Q: What is the target?

A: It is a RimI-like enzyme from Actinomycetes, annotated as a ribosomal protein S18 acetylase.

Target sequence: MADPGAPGHNGSGHEAVERERGMDVRIRPMRDEDAPDLVRVSLAADTMFADAGVELPPDDPRTLLAHAERVLVAAGTDGRPCGLAATVTVDGLPHLEQIAVDPDHGRRGVGSALLAAVCAEAAARGHERLTLTTFRDLPWNGPWYLARGFAPLPRALWGPELARLWESEAPIRVRPRLVMARRTR

The starting design is a helical minibinder of 71 residues: MTVKEMYNLVQDFLEAVKNLEFLEEGKEKVFEEFKEAMAKATPEELPDFQLLYDFFAGQMEKLRKEFRAAQ

Modelled complex:
Amino acid sequence: MADPGAPGHNGSGHEAVERERGMDVRIRPMRDEDAPDLVRVSLAADTMFADAGVELPPDDPRTLLAHAERVLVAAGTDGRPCGLAATVTVDGLPHLEQIAVDPDHGRRGVGSALLAAVCAEAAARGHERLTLTTFRDLPWNGPWYLARGFAPLPRALWGPELARLWESEAPIRVRPRLVMARRTR
Amino acid sequence: MTVKEMYNLVQDFLEAVKNLEFLEEGKEKVFEEFKEAMAKATPEELPDFQLLYDFFAGQMEKLRKEFRAAQ
Repeated sequence: MADPGAPGHNGSGHEAVERERGMDVRIRPMRDEDAPDLVRVSLAADTMFADAGVELPPDDPRTLLAHAERVLVAAGTDGRPCGLAATVTVDGLPHLEQIAVDPDHGRRGVGSALLAAVCAEAAARGHERLTLTTFRDLPWNGPWYLARGFAPLPRALWGPELARLWESEAPIRVRPRLVMARRTR
Repeated sequence: MTVKEMYNLVQDFLEAVKNLEFLEEGKEKVFEEFKEAMAKATPEELPDFQLLYDFFAGQMEKLRKEFRAAQ
């Protein structure tokens, strides 16, 4: 099962990291030739969960890429993908299935740039909100999204597709998870 | 107040905070709304109100710490 809440990682010398955003990357739509690199990026980003002691069912990133309605790519100066953001539609709203950033490019700005682009595109298409599901307590999940304008979405506001999605995610609720939403603008 | 109305109240308050409007007076009113809503909540509603309350309280504590750090 794809983990929708896997944003960027810092590089190896993390404590004094500059808050550079979007440096040396461009956000663009996925092209077919990106797929091998995006599979690599998704798998590399997943290692963070195992390193934190979170055991997840096996997952194939190609399933996510085939299912996603929109994939944005963060490409480095060599043009190769170092990050992705994949979205689908749930209850008529954009739903962020995954943000993944290659740990070797784990500067904090790449994940934020991807999220900003997802929000900007959603707003341009007339969507007022964006939803996701994520782990509540992992630093690169719930707290990361809280810092970027997301809030917990109470169950009373879930539409039927979001409720079914939540139910389908039972196998990955090995730690507390949340449904979250933010305004696109 | 319904869960949806409370969710919207919290979002509107946080948006107002971004614009530096109505921080202290509005904060007290939002906490009073939580107190009243949670006292009347059905068993089905209470977890939703608790989720929103914990979020709002956390955001207010974060702002308080940021204000003290700026002193």

Q: Where is the site?

A: It centres on the target's loop from Phe150 to Pro154, with helical Leu146, Arg155, Ala156 and Leu157 and strand residues Leu178, Ala181 and Arg183. The binder faces it with helices 1 and 3. All structures and binding effects here are computed, not measured. Each candidate is compared with the baseline, the best design so far.

Q: Judge the candidate with glutamate in place of the binder's Lys4 and tryptophan in place of Phe55: does predicted binding drop?

A: Yes, it drops steeply. Position 4 still rests against the target's Leu157. Phe55, on helix 3, lies against the target's Leu146, Ala151 and Pro152, but tryptophan loses Leu146. The larger ring may fit poorly, though the charge reversal could also contribute.

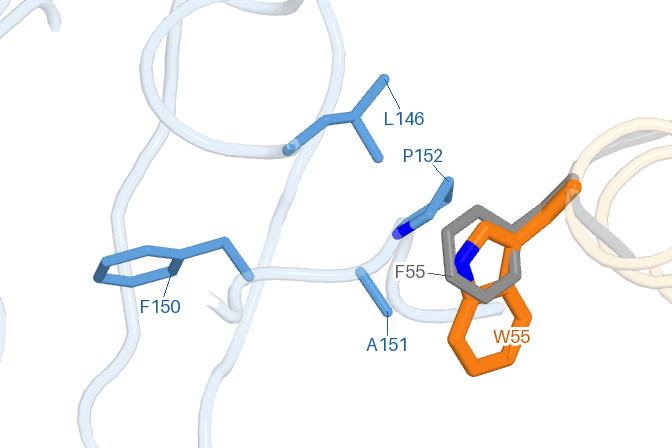
Tryptophan (orange) in place of Phe55 (gray), with the target's Leu146, Phe150, Ala151 and Pro152 in blue. Dashes in these pictures mark polar contacts in a single prediction; only those that persist from model to model count as bonds in the text.

Q: With tyrosine in place of Phe31, does the binder hold the target more or less avidly?

A: More avidly, the prediction suggests. Neither residue, on helix 2, makes lasting contact with the target, so contacts don't explain it. Tyr31 joins the baseline.

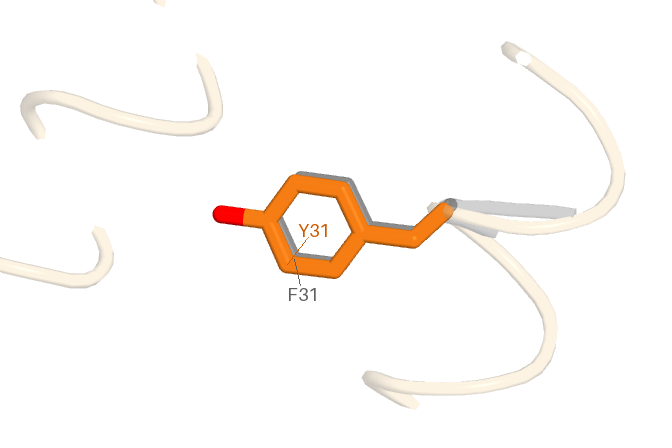
Tyrosine in place of Phe31, with no target residue close enough to draw.

Q: Any binding penalty from lysine in place of Gln59?

A: Yes, a large predicted penalty. Gln59, on helix 3, only grazes the target's Leu146, while lysine hydrogen-bonds to that residue's backbone. Placing a charge beside a hydrophobic patch may cost more than the bond repays.

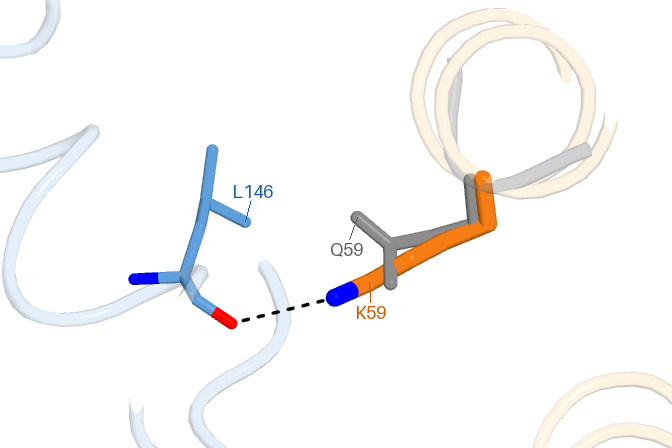
Lysine in place of Gln59, beside the target's Leu146.

Q: Is the candidate with isoleucine in place of Leu52 and glutamate in place of Phe55 better, worse or the same?

A: Far worse in predicted binding. Isoleucine keeps Leu52's contact with the target's Pro154, but glutamate reaches only Ala151, losing Leu146 and Pro152. A carboxylate probably suits this nonpolar surface badly, although the mutations aren't separated.

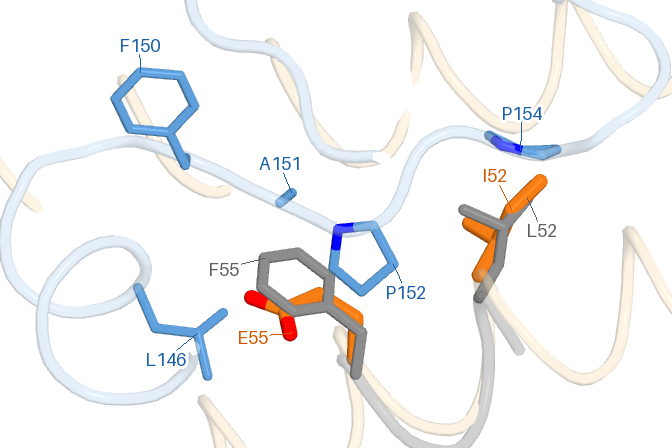
Isoleucine in place of Leu52 and glutamate in place of Phe55, near the target's Leu146, Ala151, Pro152 and Pro154.

Q: Are glutamate in place of Asp48 and aspartate in place of Leu52 expected to increase affinity?

A: No; a large decrease is expected, and the binder cannot be placed reliably. In the baseline, Asp48 on helix 3 nestles against the target's Pro154 and Arg155 and hydrogen-bonds to the backbone of Arg155 and Ala156. This pair lengthens that side chain and puts a charge where leucine covers Pro154.

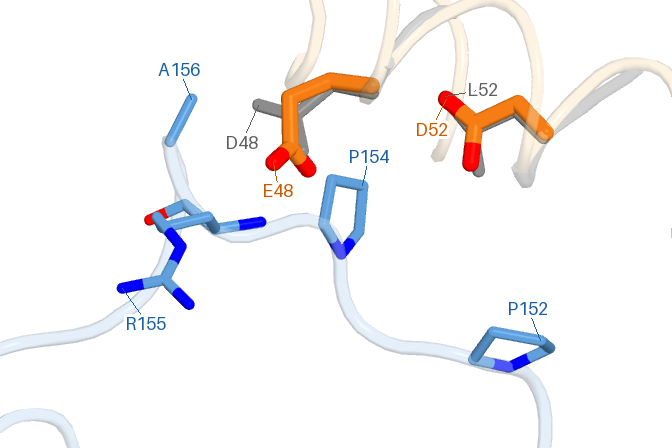
Glutamate in place of Asp48 and aspartate in place of Leu52, overlaid on the baseline complex near the target's Pro154, Arg155 and Ala156.

Q: Judge phenylalanine in place of Leu51 with histidine in place of Phe55: does predicted binding fall?

A: Yes, sharply, and no dependable arrangement emerges. Both original residues lean on the target's Pro152. Extra bulk at one position and a more polar ring at the other could each spoil that fit.

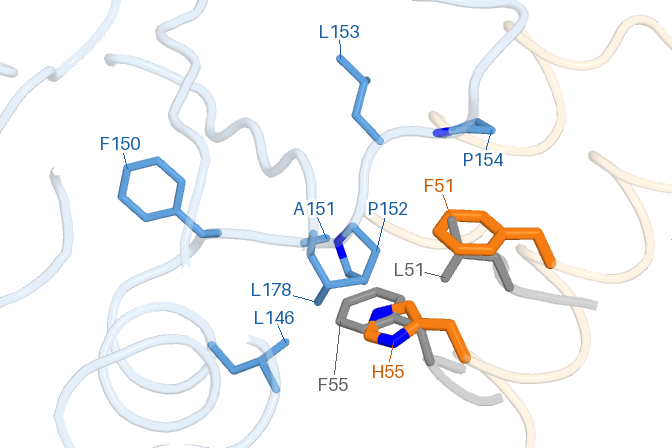
Phenylalanine in place of Leu51 and histidine in place of Phe55, near the target's Leu146, Ala151 and Pro152.

Q: With glutamate in place of Asp12 and tryptophan in place of Asp48, is binding more or less avid?

A: Much less avid in the model, which leaves the binder's position uncertain. Asp12, on helix 1, forms a salt bridge with the target's Arg183, and glutamate retains the charge for that. Tryptophan cannot accept hydrogen bonds as Asp48 does, making it the likelier cause.

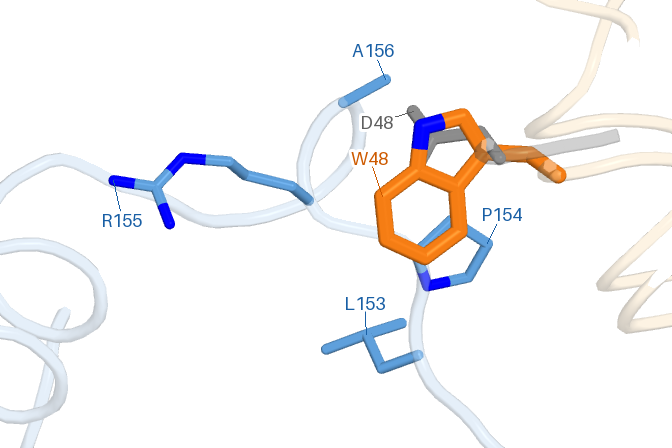
Tryptophan in place of Asp48, near the target's Pro154, Arg155 and Ala156.

Q: Any penalty from glutamate in place of Asp48 alone?

A: Yes, a penalty is predicted. Glutamate keeps the same contacts, including the hydrogen bonds to the target's Arg155 and Ala156, so these don't explain the loss. Its extra methylene may make the geometry less comfortable.

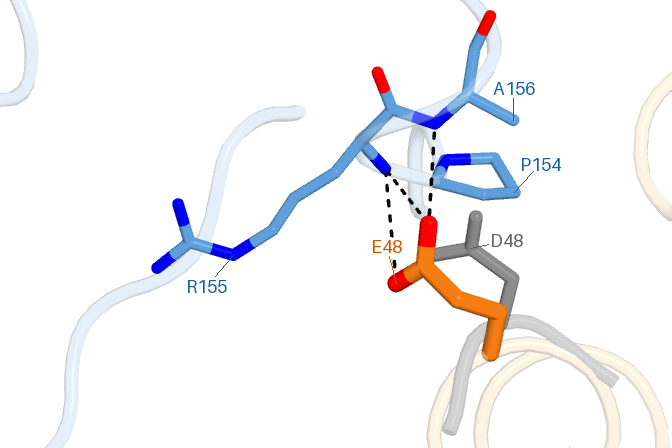
Glutamate in place of Asp48, beside the target's Pro154, Arg155 and Ala156.

Q: How does isoleucine in place of Asp48, with tyrosine in place of Lys62, compare with the baseline?

A: Predicted binding is far worse, with no trustworthy placement. Lys62, on helix 3, only brushes the target's Ala147, whereas isoleucine removes a hydrogen-bonding carboxylate. That removal probably matters more.

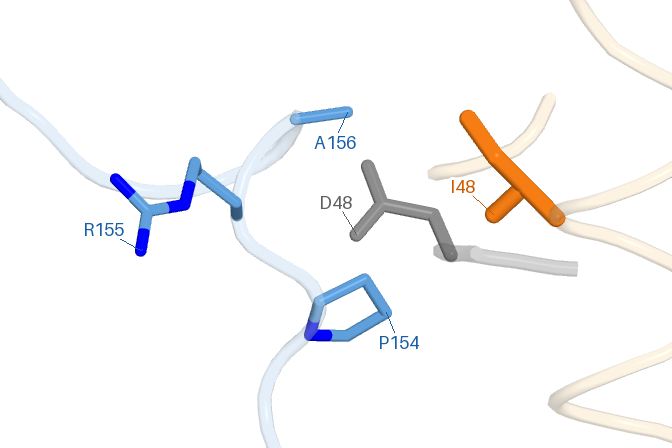
Isoleucine in place of Asp48, near the target's Pro154, Arg155 and Ala156.

Q: Is alanine in place of Asp48 expected to raise affinity?

A: No; a large fall is expected, and the model of the complex becomes unreliable. This lone mutation adds no bulk, so the loss points to what aspartate supplies: likely a carboxylate that pairs with the backbone NH groups at the start of the target's short helix.

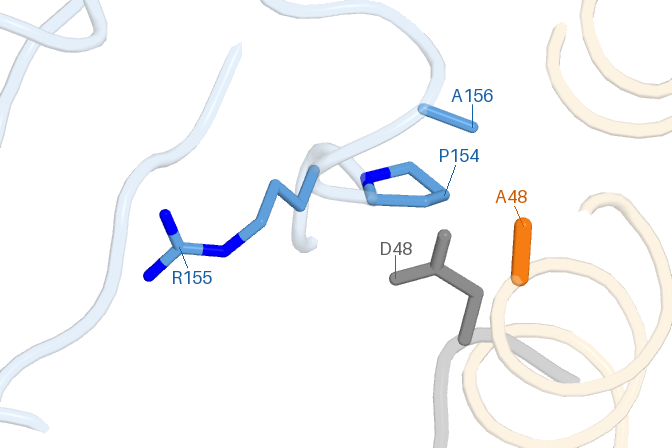
Alanine in place of Asp48, near the target's Pro154, Arg155 and Ala156.

Q: Judge serine in place of Asp12 with glutamate in place of Asp48: does computed binding drop?

A: Yes, it drops. Serine gives up the salt bridge to the target's Arg183, while glutamate preserves position 48's contacts. Glutamate alone is already unfavorable, so the bridge's worth remains unclear.

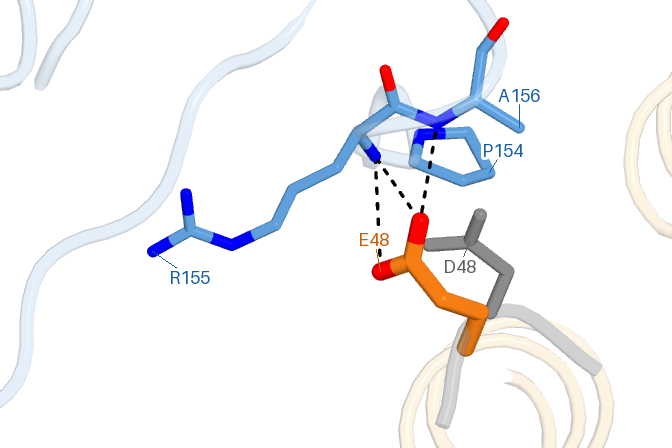
Glutamate in place of Asp48, with the target's Pro154, Arg155 and Ala156.

Q: With leucine in place of Asp48 and arginine in place of Lys62, is the target bound more or less avidly?

A: Far less avidly, by prediction, and where the binder sits is unresolved. Arginine conserves the charge at the interface's edge. Leucine resembles aspartate in shape but cannot hydrogen-bond to the target's backbone, suggesting that shape is not enough.

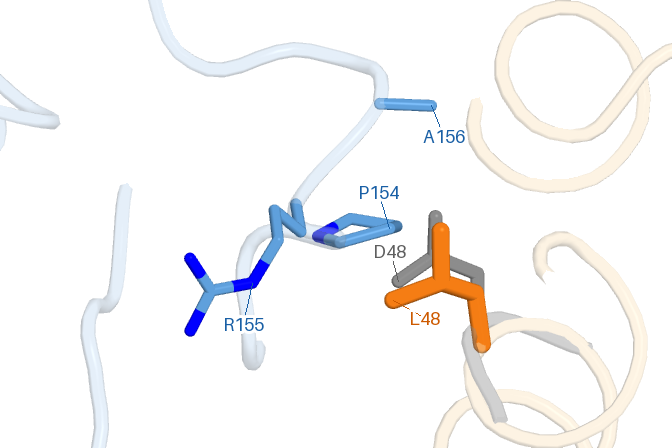
Leucine in place of Asp48, overlaid on the baseline complex near the target's Pro154, Arg155 and Ala156.

Q: Any penalty from alanine in place of Lys27 and lysine in place of Gln50?

A: None; the prediction is a bonus. These positions, on helices 2 and 3, have no persistent target contact before or after, leaving the gain unexplained. Both mutations enter the baseline.

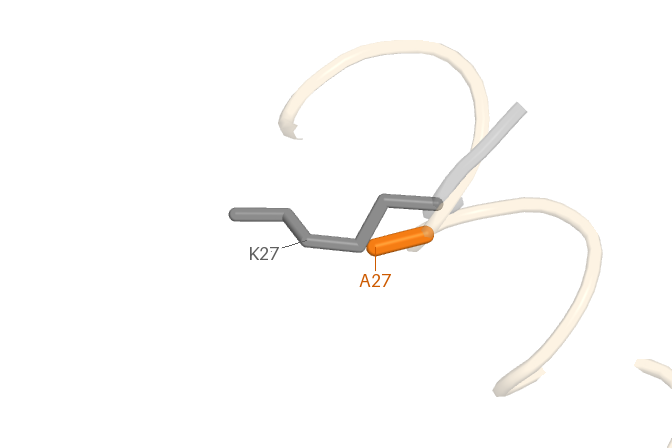
Alanine in place of Lys27, with no target residue within drawing range.

Q: Is aspartate in place of Gln11, with valine in place of Asp48, better, worse or the same?

A: Worse in predicted binding. Gln11, on helix 1, skims the target's Ala151 and Arg183; aspartate forms salt bridges with Arg129 and Arg183. Valine makes no stable contact. The binder's Lys4 and Tyr7 gain contacts, but Val3 loses the target's Ala156, Asp12 its salt bridge, and Leu52 the target's Pro154. The new interactions may only partly offset these losses.

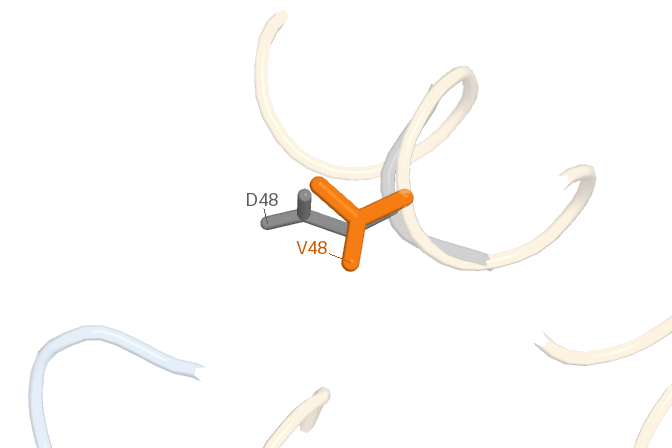
Valine in place of Asp48, with the baseline binder overlaid on the candidate's position and no target residue near enough to draw.

Q: Are leucine in place of Gln11 and glutamine in place of Ala70 expected to increase affinity?

A: Yes, an increase is expected. Leucine turns a glancing contact into packing against the target's Arg183, plausibly along its nonpolar stem, and the binder's Asn8 gains a hydrogen bond to that arginine. Position 70, on helix 3, stays clear of the target. Leucine is the likelier contributor, though it isn't isolated. Both mutations carry forward.

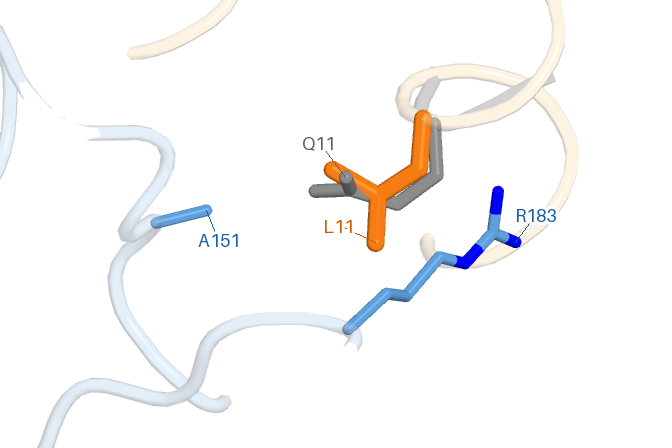
Leucine in place of Gln11, beside the target's Ala151 and Arg183.

Q: Judge glycine in place of Leu52 with aspartate in place of Phe55: does modelled binding drop?

A: Yes, heavily, and the binder finds no convincing seat. The mutations remove hydrophobic side chains covering the target's Leu146, Ala151, Pro152 and Pro154. Glycine may also loosen helix 3.

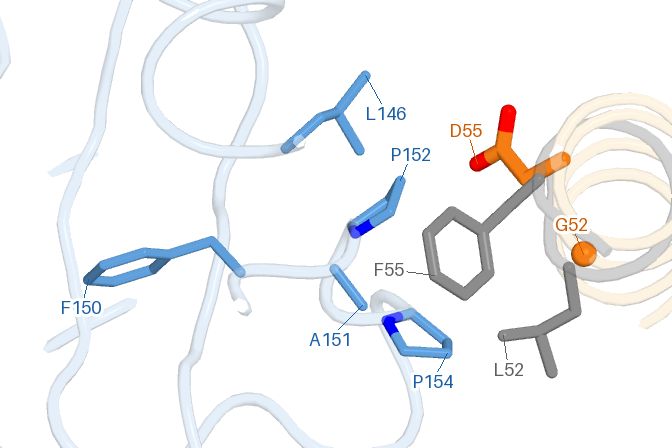
Glycine in place of Leu52 and aspartate in place of Phe55, overlaid on the baseline complex near the target's Leu146, Pro152 and Pro154.

Q: With glutamate in place of Asp48 and methionine in place of Phe55, is binding more or less avid?

A: Much less avid in the prediction, and the binder shifts. Glutamate holds the target's Arg155 but loses Pro154 and Ala156. Methionine keeps Leu146 and Pro152, trading Ala151 for Leu178. The binder's Tyr7 gains contacts, while Val3 and Leu52 lose the target's Ala156 and Pro154, respectively. The loss exceeds that with glutamate alone on an earlier baseline, hinting that a flexible chain poorly replaces the ring.

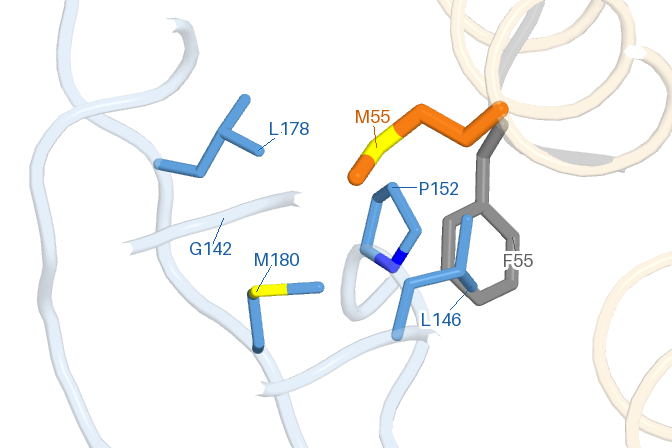
Methionine in place of Phe55, with the baseline binder overlaid on the candidate's position, near the target's Leu146, Pro152 and Leu178.

Q: Which design is best overall?

A: The one carrying Leu11, Ala27, Tyr31, Lys50 and Gln70. Its predicted binding is far better than the starting design's, and its interface is modelled with confidence.

Final sequence: MTVKEMYNLVLDFLEAVKNLEFLEEGAEKVYEEFKEAMAKATPEELPDFKLLYDFFAGQMEKLRKEFRAQQ

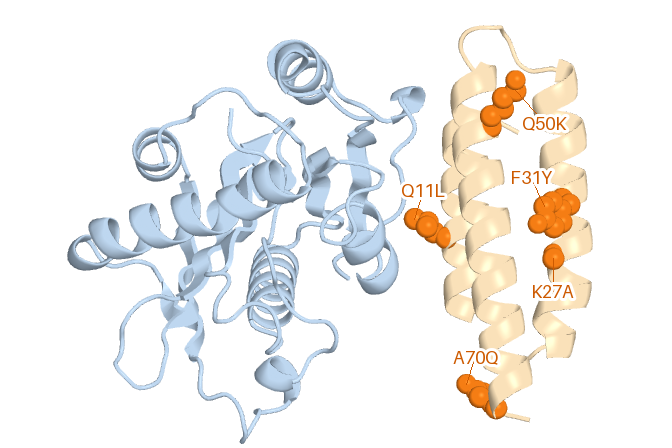
The final complex, with the target pale blue, the binder pale orange and the mutated side chains as orange spheres.

Q: What does this target want from a binder?

A: The predictions favor aspartate at binder position 48, hydrogen-bonded to the backbone of the target's Arg155 and Ala156. Every candidate replacing it fares worse, even with glutamate.

They also favor hydrophobic cover on helix 3: Leu51 on the target's Pro152, Leu52 on Pro154, and Phe55 across Leu146, Ala151 and Pro152. These three change only in paired mutations, so their individual importance is inferred.

On helix 1, Val3, Lys4 and Tyr7 cover the target's Leu153, Pro154, Ala156 and Leu157. The target's Arg183 receives packing from Leu11, a hydrogen bond from Asn8, and salt bridges from Asp12 and Glu15. Mutations away from the interface can help too, for reasons the contacts don't reveal.

The predictions argue against lysine at binder position 59, charges at 52 or 55, and giving up the short carboxylate at 48.